The target is subunit III of the cbb3-type cytochrome c oxidase from Catalinimonas alkaloidigena, or possibly a single domain of it. Its binding site consists of a short helical stretch, the long loop that follows, and part of another loop farther along the chain. The binder is a helical minibinder of 65 residues. All the structures and binding effects described here come from computation, and none has been measured.

Target sequence: MLGACNPNDVEKARYYSEGMYLYEKHCLNCHGDDGRGLGELYPPLVGNDYVAQHKAAVVCGIKWGMAGEIVVDGITYNQPMPGHEELYPLEIAELITYIQNSWGNEADKTSIEEVEAALKTCRNQQ

Starting binder sequence: QSLEEFGVSYARRVIAELRRRSSAKADKLADDLERGLRLLSYQRDPVARDQQIRLFIGYAARKAQ

On the target, the helical stretch runs from L28 to H31. The adjoining loop presents the acidic D34 and E40, the basic R36, several glycines, and the greasy side chains of L38, L41 and Y42, while the more distant loop supplies Q79 and P82. The binder approaches with its second and third helices and the loop between them. Each design below makes one or two swaps in the working design, the best found up to that point, which is initially the starting sequence.

The first design, R35H in the binder's second helix, is predicted to bind more weakly. Arginine here forms a salt bridge with the target's D34, hydrogen bonds to the backbone of G37 and lies against L38. Histidine keeps only the hydrogen bond. Being shorter and mostly uncharged, it is a poor partner for an aspartate, and the new contacts that the binder's L39 makes with the target's L38 and Y42 apparently do not repay the loss.

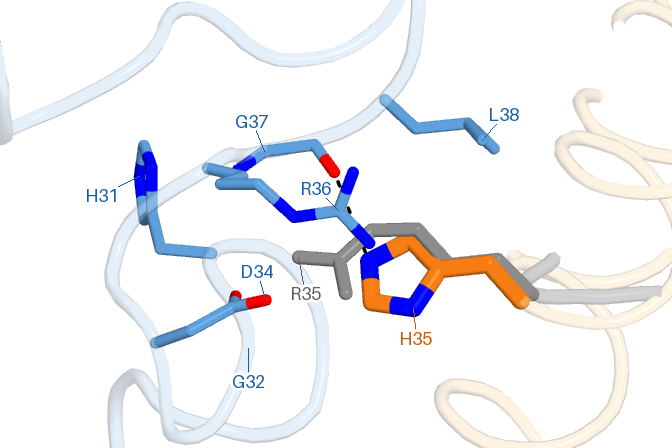
R35H beside the target's D34, G37 and L38, with the old side chain in gray, the new one in orange and target residues in blue. Each close-up shows one of several predicted models, with close polar atoms joined by dashes; the discussion ignores those that don't recur across predictions.

Combining L40F in the second helix with Q52R in the third is computed to be unfavorable. The binder's L40 only grazes the target's N29, and phenylalanine finds no lasting contact. Q52 hydrogen bonds to both the backbone and the side chain of N29. Arginine keeps the backbone bond but gives up the other, reaching instead to the target's C30 and Y42, while the binder's L39 loses touch with C30. Breaking the pairing of two amides may be the cost, although the swaps cannot be judged separately.

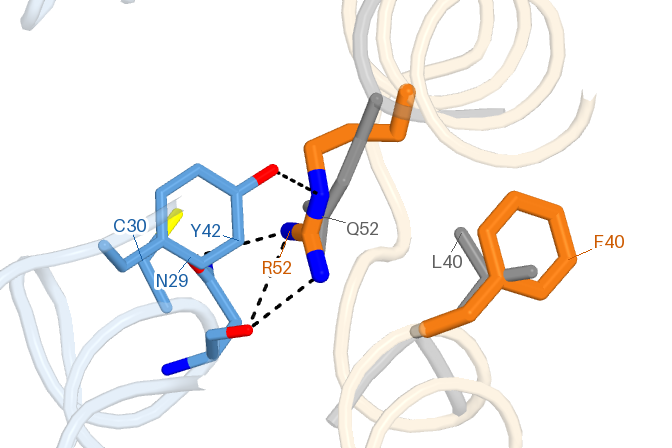
Q52R and L40F, shown with the target's N29, C30 and Y42.

L39F, in the second helix, is predicted to impair binding. The binder's leucine rests on the target's N29 and C30. Phenylalanine retains these neighbors and also spreads over the target's G32, G37, L38 and Y42. The contacts alone do not explain the result, but a rigid ring may crowd the space between the target's helix and loop. Touching more residues need not mean fitting them better.

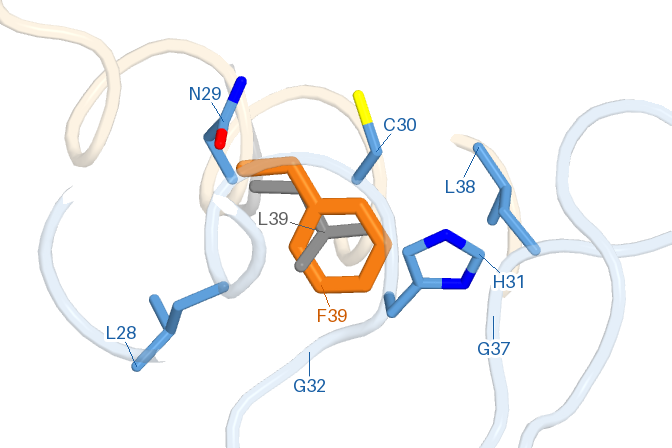
L39F among the target's N29, C30, G32, G37 and L38.

With Y42R, near the end of the binder's second helix, the design is expected to bind more weakly. The tyrosine lies against the target's L28 and N29, offering a broad face to both a hydrocarbon side chain and an amide. The arginine variant cannot be placed on the target with confidence, so its contacts are unknown. A flexible, charged chain is plausibly a poor substitute for the ring.

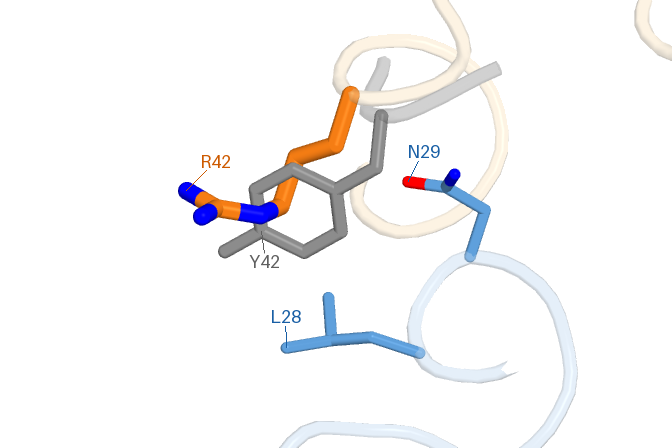
Y42R next to the target's L28 and N29.

The pair R35V and L39I is computed to be unfavorable. Valine cannot form the salt bridge to the target's D34 or the hydrogen bond to G37, and merely brushes G37 and L38. Isoleucine, which branches closer to the backbone than leucine, holds on to the target's C30 but loses N29. Both positions give something up, and either could be responsible.

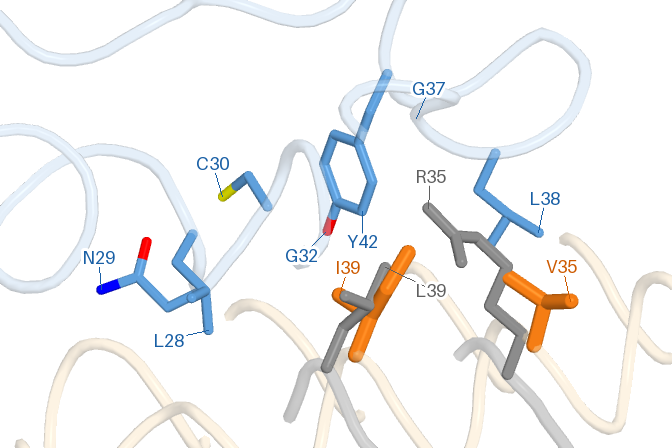
L39I and R35V, with the target's N29, C30, G37 and L38.

In the third helix, F56L together with K63Y is predicted to impair binding. In the working design, F56 covers the target's L38 and K63 forms a salt bridge with E40. The swaps shrink the first side chain and remove the charge from the second, and no reliable arrangement of the complex emerges. Lost packing and lost attraction are both reasonable suspects.

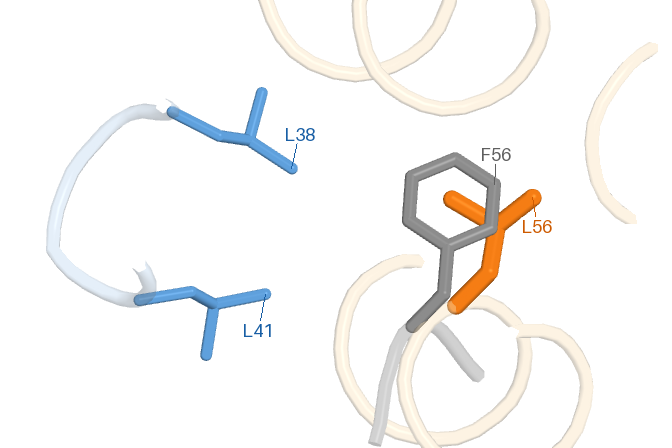
F56L near the target's L38 and L41.

Y59L, also in the third helix, is predicted to bind more weakly. The binder's tyrosine spans the target's L38, E40 and L41, a stretch of loop with considerable nonpolar surface. Leucine is hydrophobic too, yet its position on the target is uncertain. This suggests that the patch calls for the reach and flat shape of a ring as well as its greasiness.

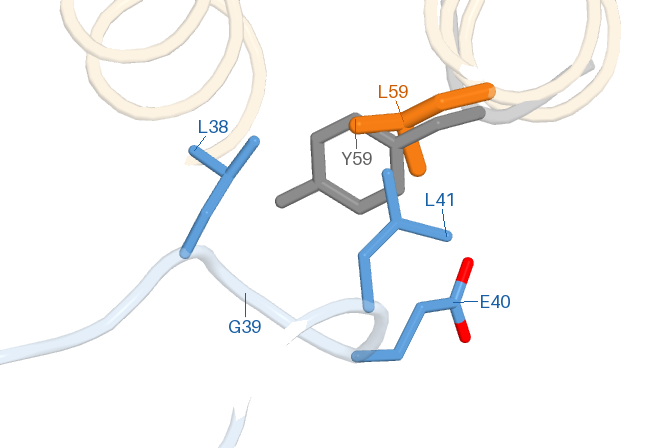
Y59L against the target loop from L38 to L41.

At the same position, Y59R is computed to be strongly unfavorable. Arginine could in principle pair with the target's E40, but the model finds no dependable way to dock this variant. The tyrosine's other partners are the target's L38 and L41, and a charge probably suits them even less than an undersized hydrocarbon does. The binder keeps Y59.

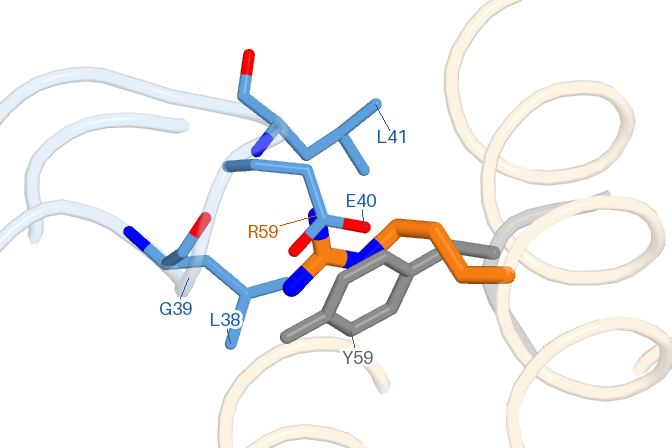
Y59R laid onto the earlier design's pose, beside the target's L38, G39, E40 and L41.

A design carrying G36L in the second helix and Q52K in the third is predicted to bind more weakly. Leucine packs against the target's L38, which glycine hardly reaches, and lysine preserves the hydrogen bonds to the backbone and side chain of N29. The surroundings shift, however. The binder's L39 also meets L38, while Y59 stops packing against L38 and E40 and hydrogen bonds to E40 instead. The added bulk may displace the tyrosine, though a penalty from the lysine cannot be excluded.

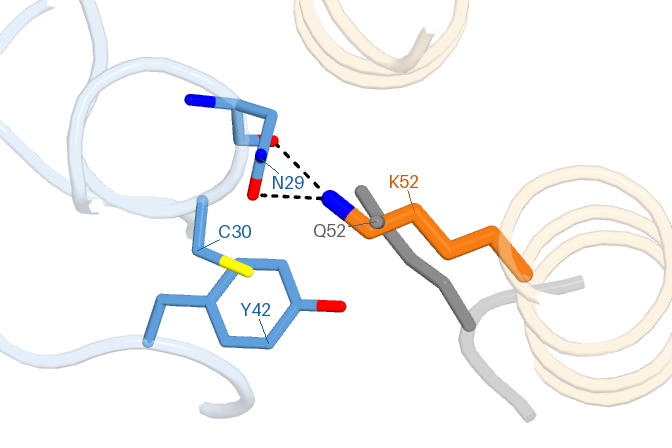
Q52K with the target's N29, C30 and Y42.

R62Q, late in the third helix, leaves predicted binding essentially unchanged. The arginine forms a salt bridge with the target's E40, whereas glutamine makes no persistent contact. The bridge may be dispensable because the binder's K63 pairs with the same glutamate, and because exposed ion pairs often gain little over contact with water. The starting sequence remains the working design.

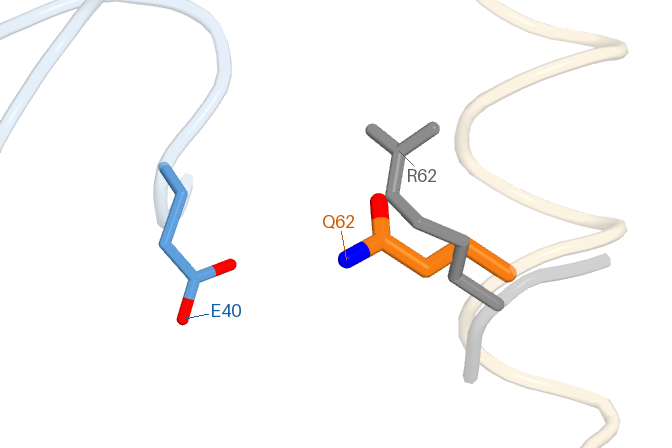
R62Q near the target's E40.

Q43N in the connecting loop, with A48D early in the third helix, is predicted to improve binding. Asparagine rests against the target's N29 as glutamine did, on a side chain one carbon shorter. Aspartate lightly touches the target's N29 and P82, where alanine had no regular partner, and the binder's L39 loses its contact with C30. These small differences offer no clear reason for the gain. Both swaps enter the working design.

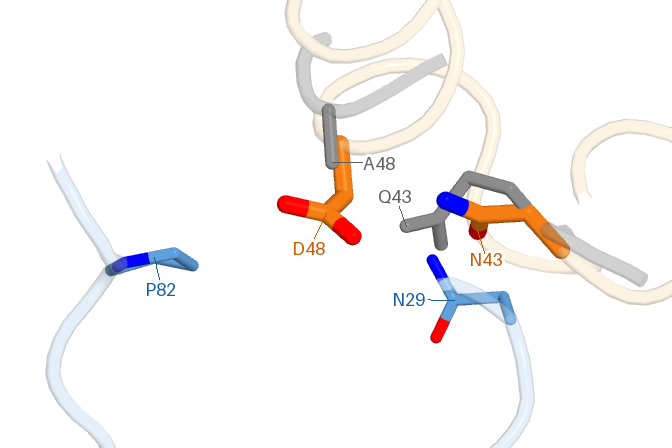
Q43N and A48D beside the target's N29 and P82.

On this background, L39I alone is predicted to bind far more weakly. The binder's leucine packs against the target's N29, and with isoleucine the complex has no trustworthy pose. The two side chains have the same size and similar hydrophobicity, so the likely cause is shape, perhaps together with isoleucine's lower preference for helices. Taken with the phenylalanine result, this points to a narrow tolerance at the position.

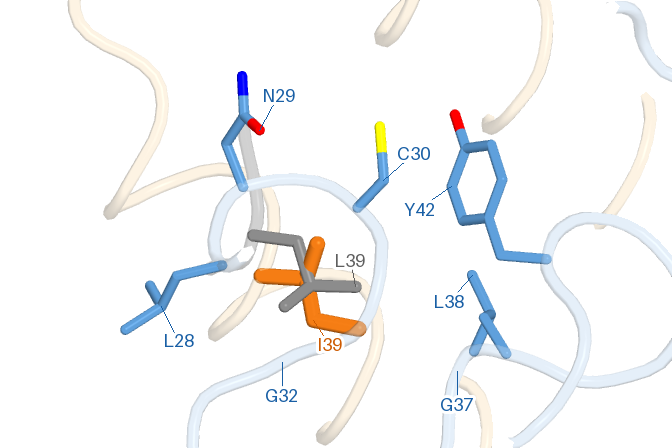
L39I facing the target's N29, C30, L38 and Y42.

D48S is computed to be roughly neutral. Serine gives up the aspartate's glancing contacts with the target's N29 and P82, so neither those contacts nor the negative charge seem to matter much. This hints that Q43N supplied the earlier gain, although aspartate and serine might share some advantage over alanine near the start of a helix. The working design retains D48.

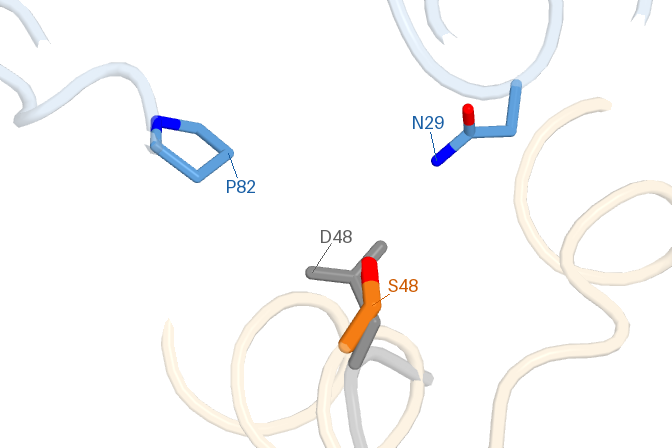
D48S with the target's N29 and P82.

With Q51R, in the third helix, the binder is predicted to bind more tightly. Glutamine has no stable contact with the target, but the longer arginine reaches P82 and packs against it. No salt bridge appears. The benefit seems to come from laying a long side chain against the proline ring, which extends the interface onto the more distant loop. R51 is carried forward.

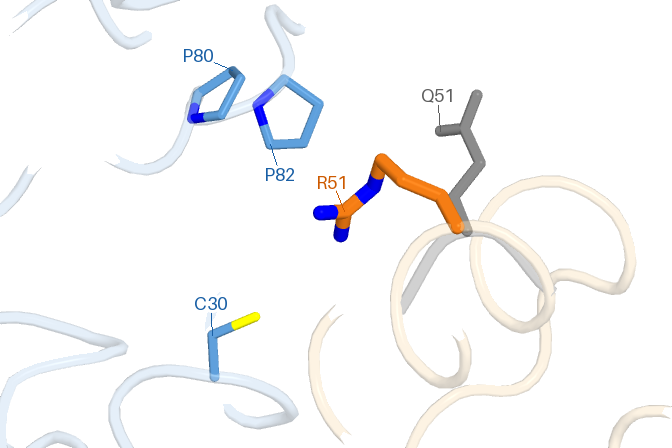
Q51R near the target's C30, P80 and P82.

Making Q52Y and K63E together is predicted to impair binding severely. At this stage the binder's Q52 hydrogen bonds to the target's Y42 as well as to the backbone and side chain of N29, and K63 pairs with E40. Tyrosine puts a bulky ring in place of the amide, and glutamate puts a negative charge where it could repel E40. The variant has no well-defined binding mode, and the damage cannot be divided between the swaps.

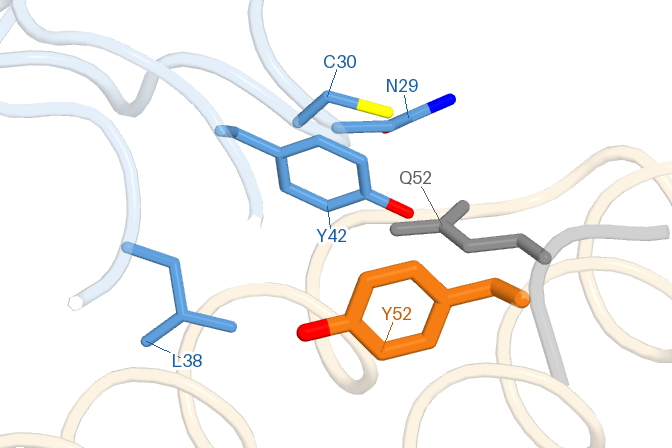
Q52Y among the target's N29, C30, L38 and Y42.

L55I, in the middle of the third helix, is computed to be favorable. Leucine makes only marginal contact with the target's L41 and Q79, whereas isoleucine settles against both. Meanwhile the binder's Q52 loses its hydrogen bond to the target's Y42, and F56 comes away from L38. The altered branching may let the helix sit more comfortably, though the contacts show losses as well as gains. I55 joins the working design.

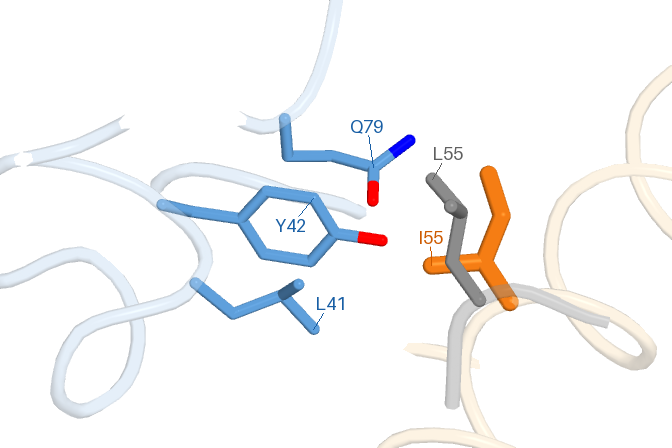
L55I beside the target's L41, Y42 and Q79.

Trimming that residue with I55A makes little difference to predicted binding. Alanine only skims the target's L41, Y42 and Q79, but the binder's F56 returns to L38, which may compensate. Since so small a side chain does about as well, isoleucine's packing is unlikely to be the whole reason it surpasses leucine. Leucine may simply be an awkward shape here. The working design keeps I55.

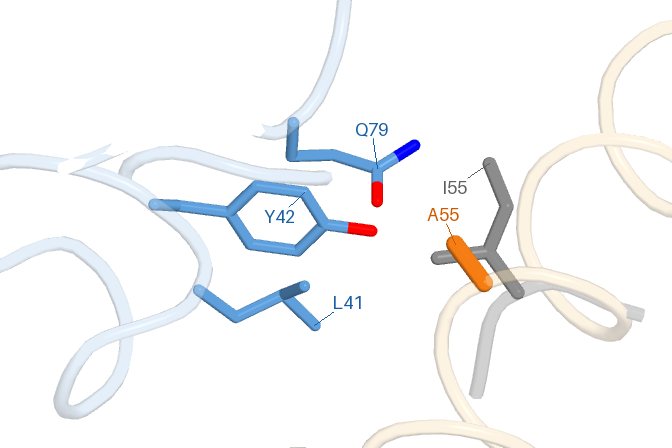
I55A with the target's L41, Y42 and Q79.

The binder swaps Y42I and N43S, made together, are computed to be highly unfavorable. Isoleucine still meets the target's L28 but not N29, serine scarcely reaches N29, and the binder's L39 loses it too. Elsewhere, the binder's D32 comes close to the like-charged E40 of the target. New hydrogen bonds, from the binder's R51 to the backbone of the target's P80 and from Y59 to E40, do not rescue the design. The collapse of packing around N29 is a likely cause, though neither swap is tested alone.

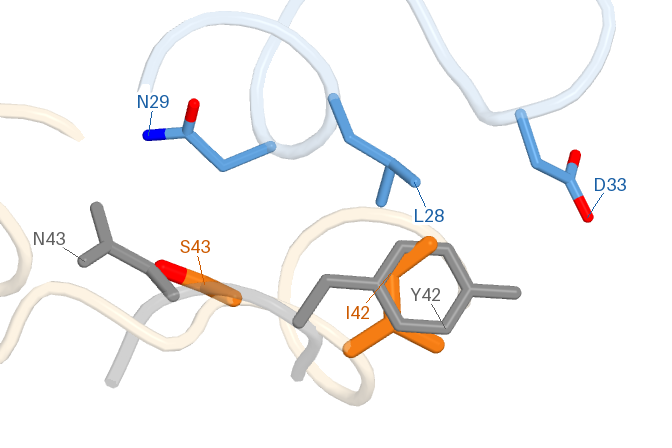
Y42I and N43S near the target's L28, N29 and D33.

The best design overall carries Q43N, A48D, Q51R and L55I. It is predicted to bind much more tightly than the starting binder, and its interface is modelled with confidence.

Final binder sequence: QSLEEFGVSYARRVIAELRRRSSAKADKLADDLERGLRLLSYNRDPVDRDRQIRIFIGYAARKAQ

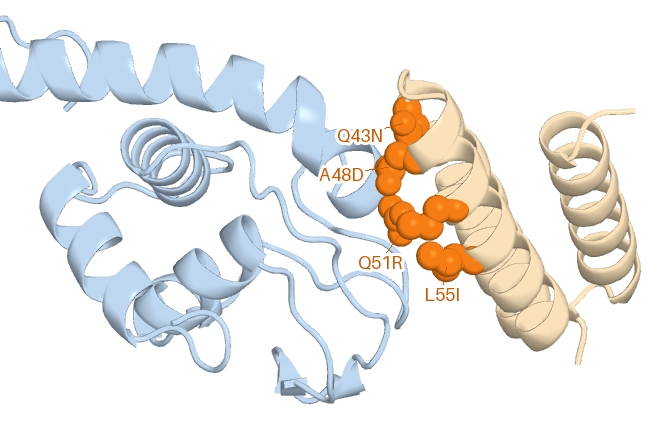
The final complex, with the target in pale blue, the binder in pale orange and the side chains that differ from the start as orange spheres.

The predictions favor a binder that closely surrounds the target's N29, with leucine at binder position 39, tyrosine at 42, asparagine at 43 and a hydrogen-bonding glutamine at 52, although the evidence for the last two comes from paired swaps. Along the adjoining target loop, they favor arginine at binder position 35 to reach D34 and G37, and tyrosine at 59 to cover L38, E40 and L41. The binder's K63 keeps a salt bridge to E40, though it is never varied alone. Toward the more distant loop, arginine at binder position 51 is favored for packing on the target's P82, and either isoleucine or alanine serves at 55. Binder positions 48 and 62 appear more forgiving.

The changes to avoid, by these predictions, are a ring or early branching at binder position 39, loss of the aromatic side chain at 42 or 59, and a shorter, uncharged residue at 35. Negative charge near the target's E40 also warrants caution. Throughout the modelled site, a side chain's fit appears to matter more than how many neighbors it touches.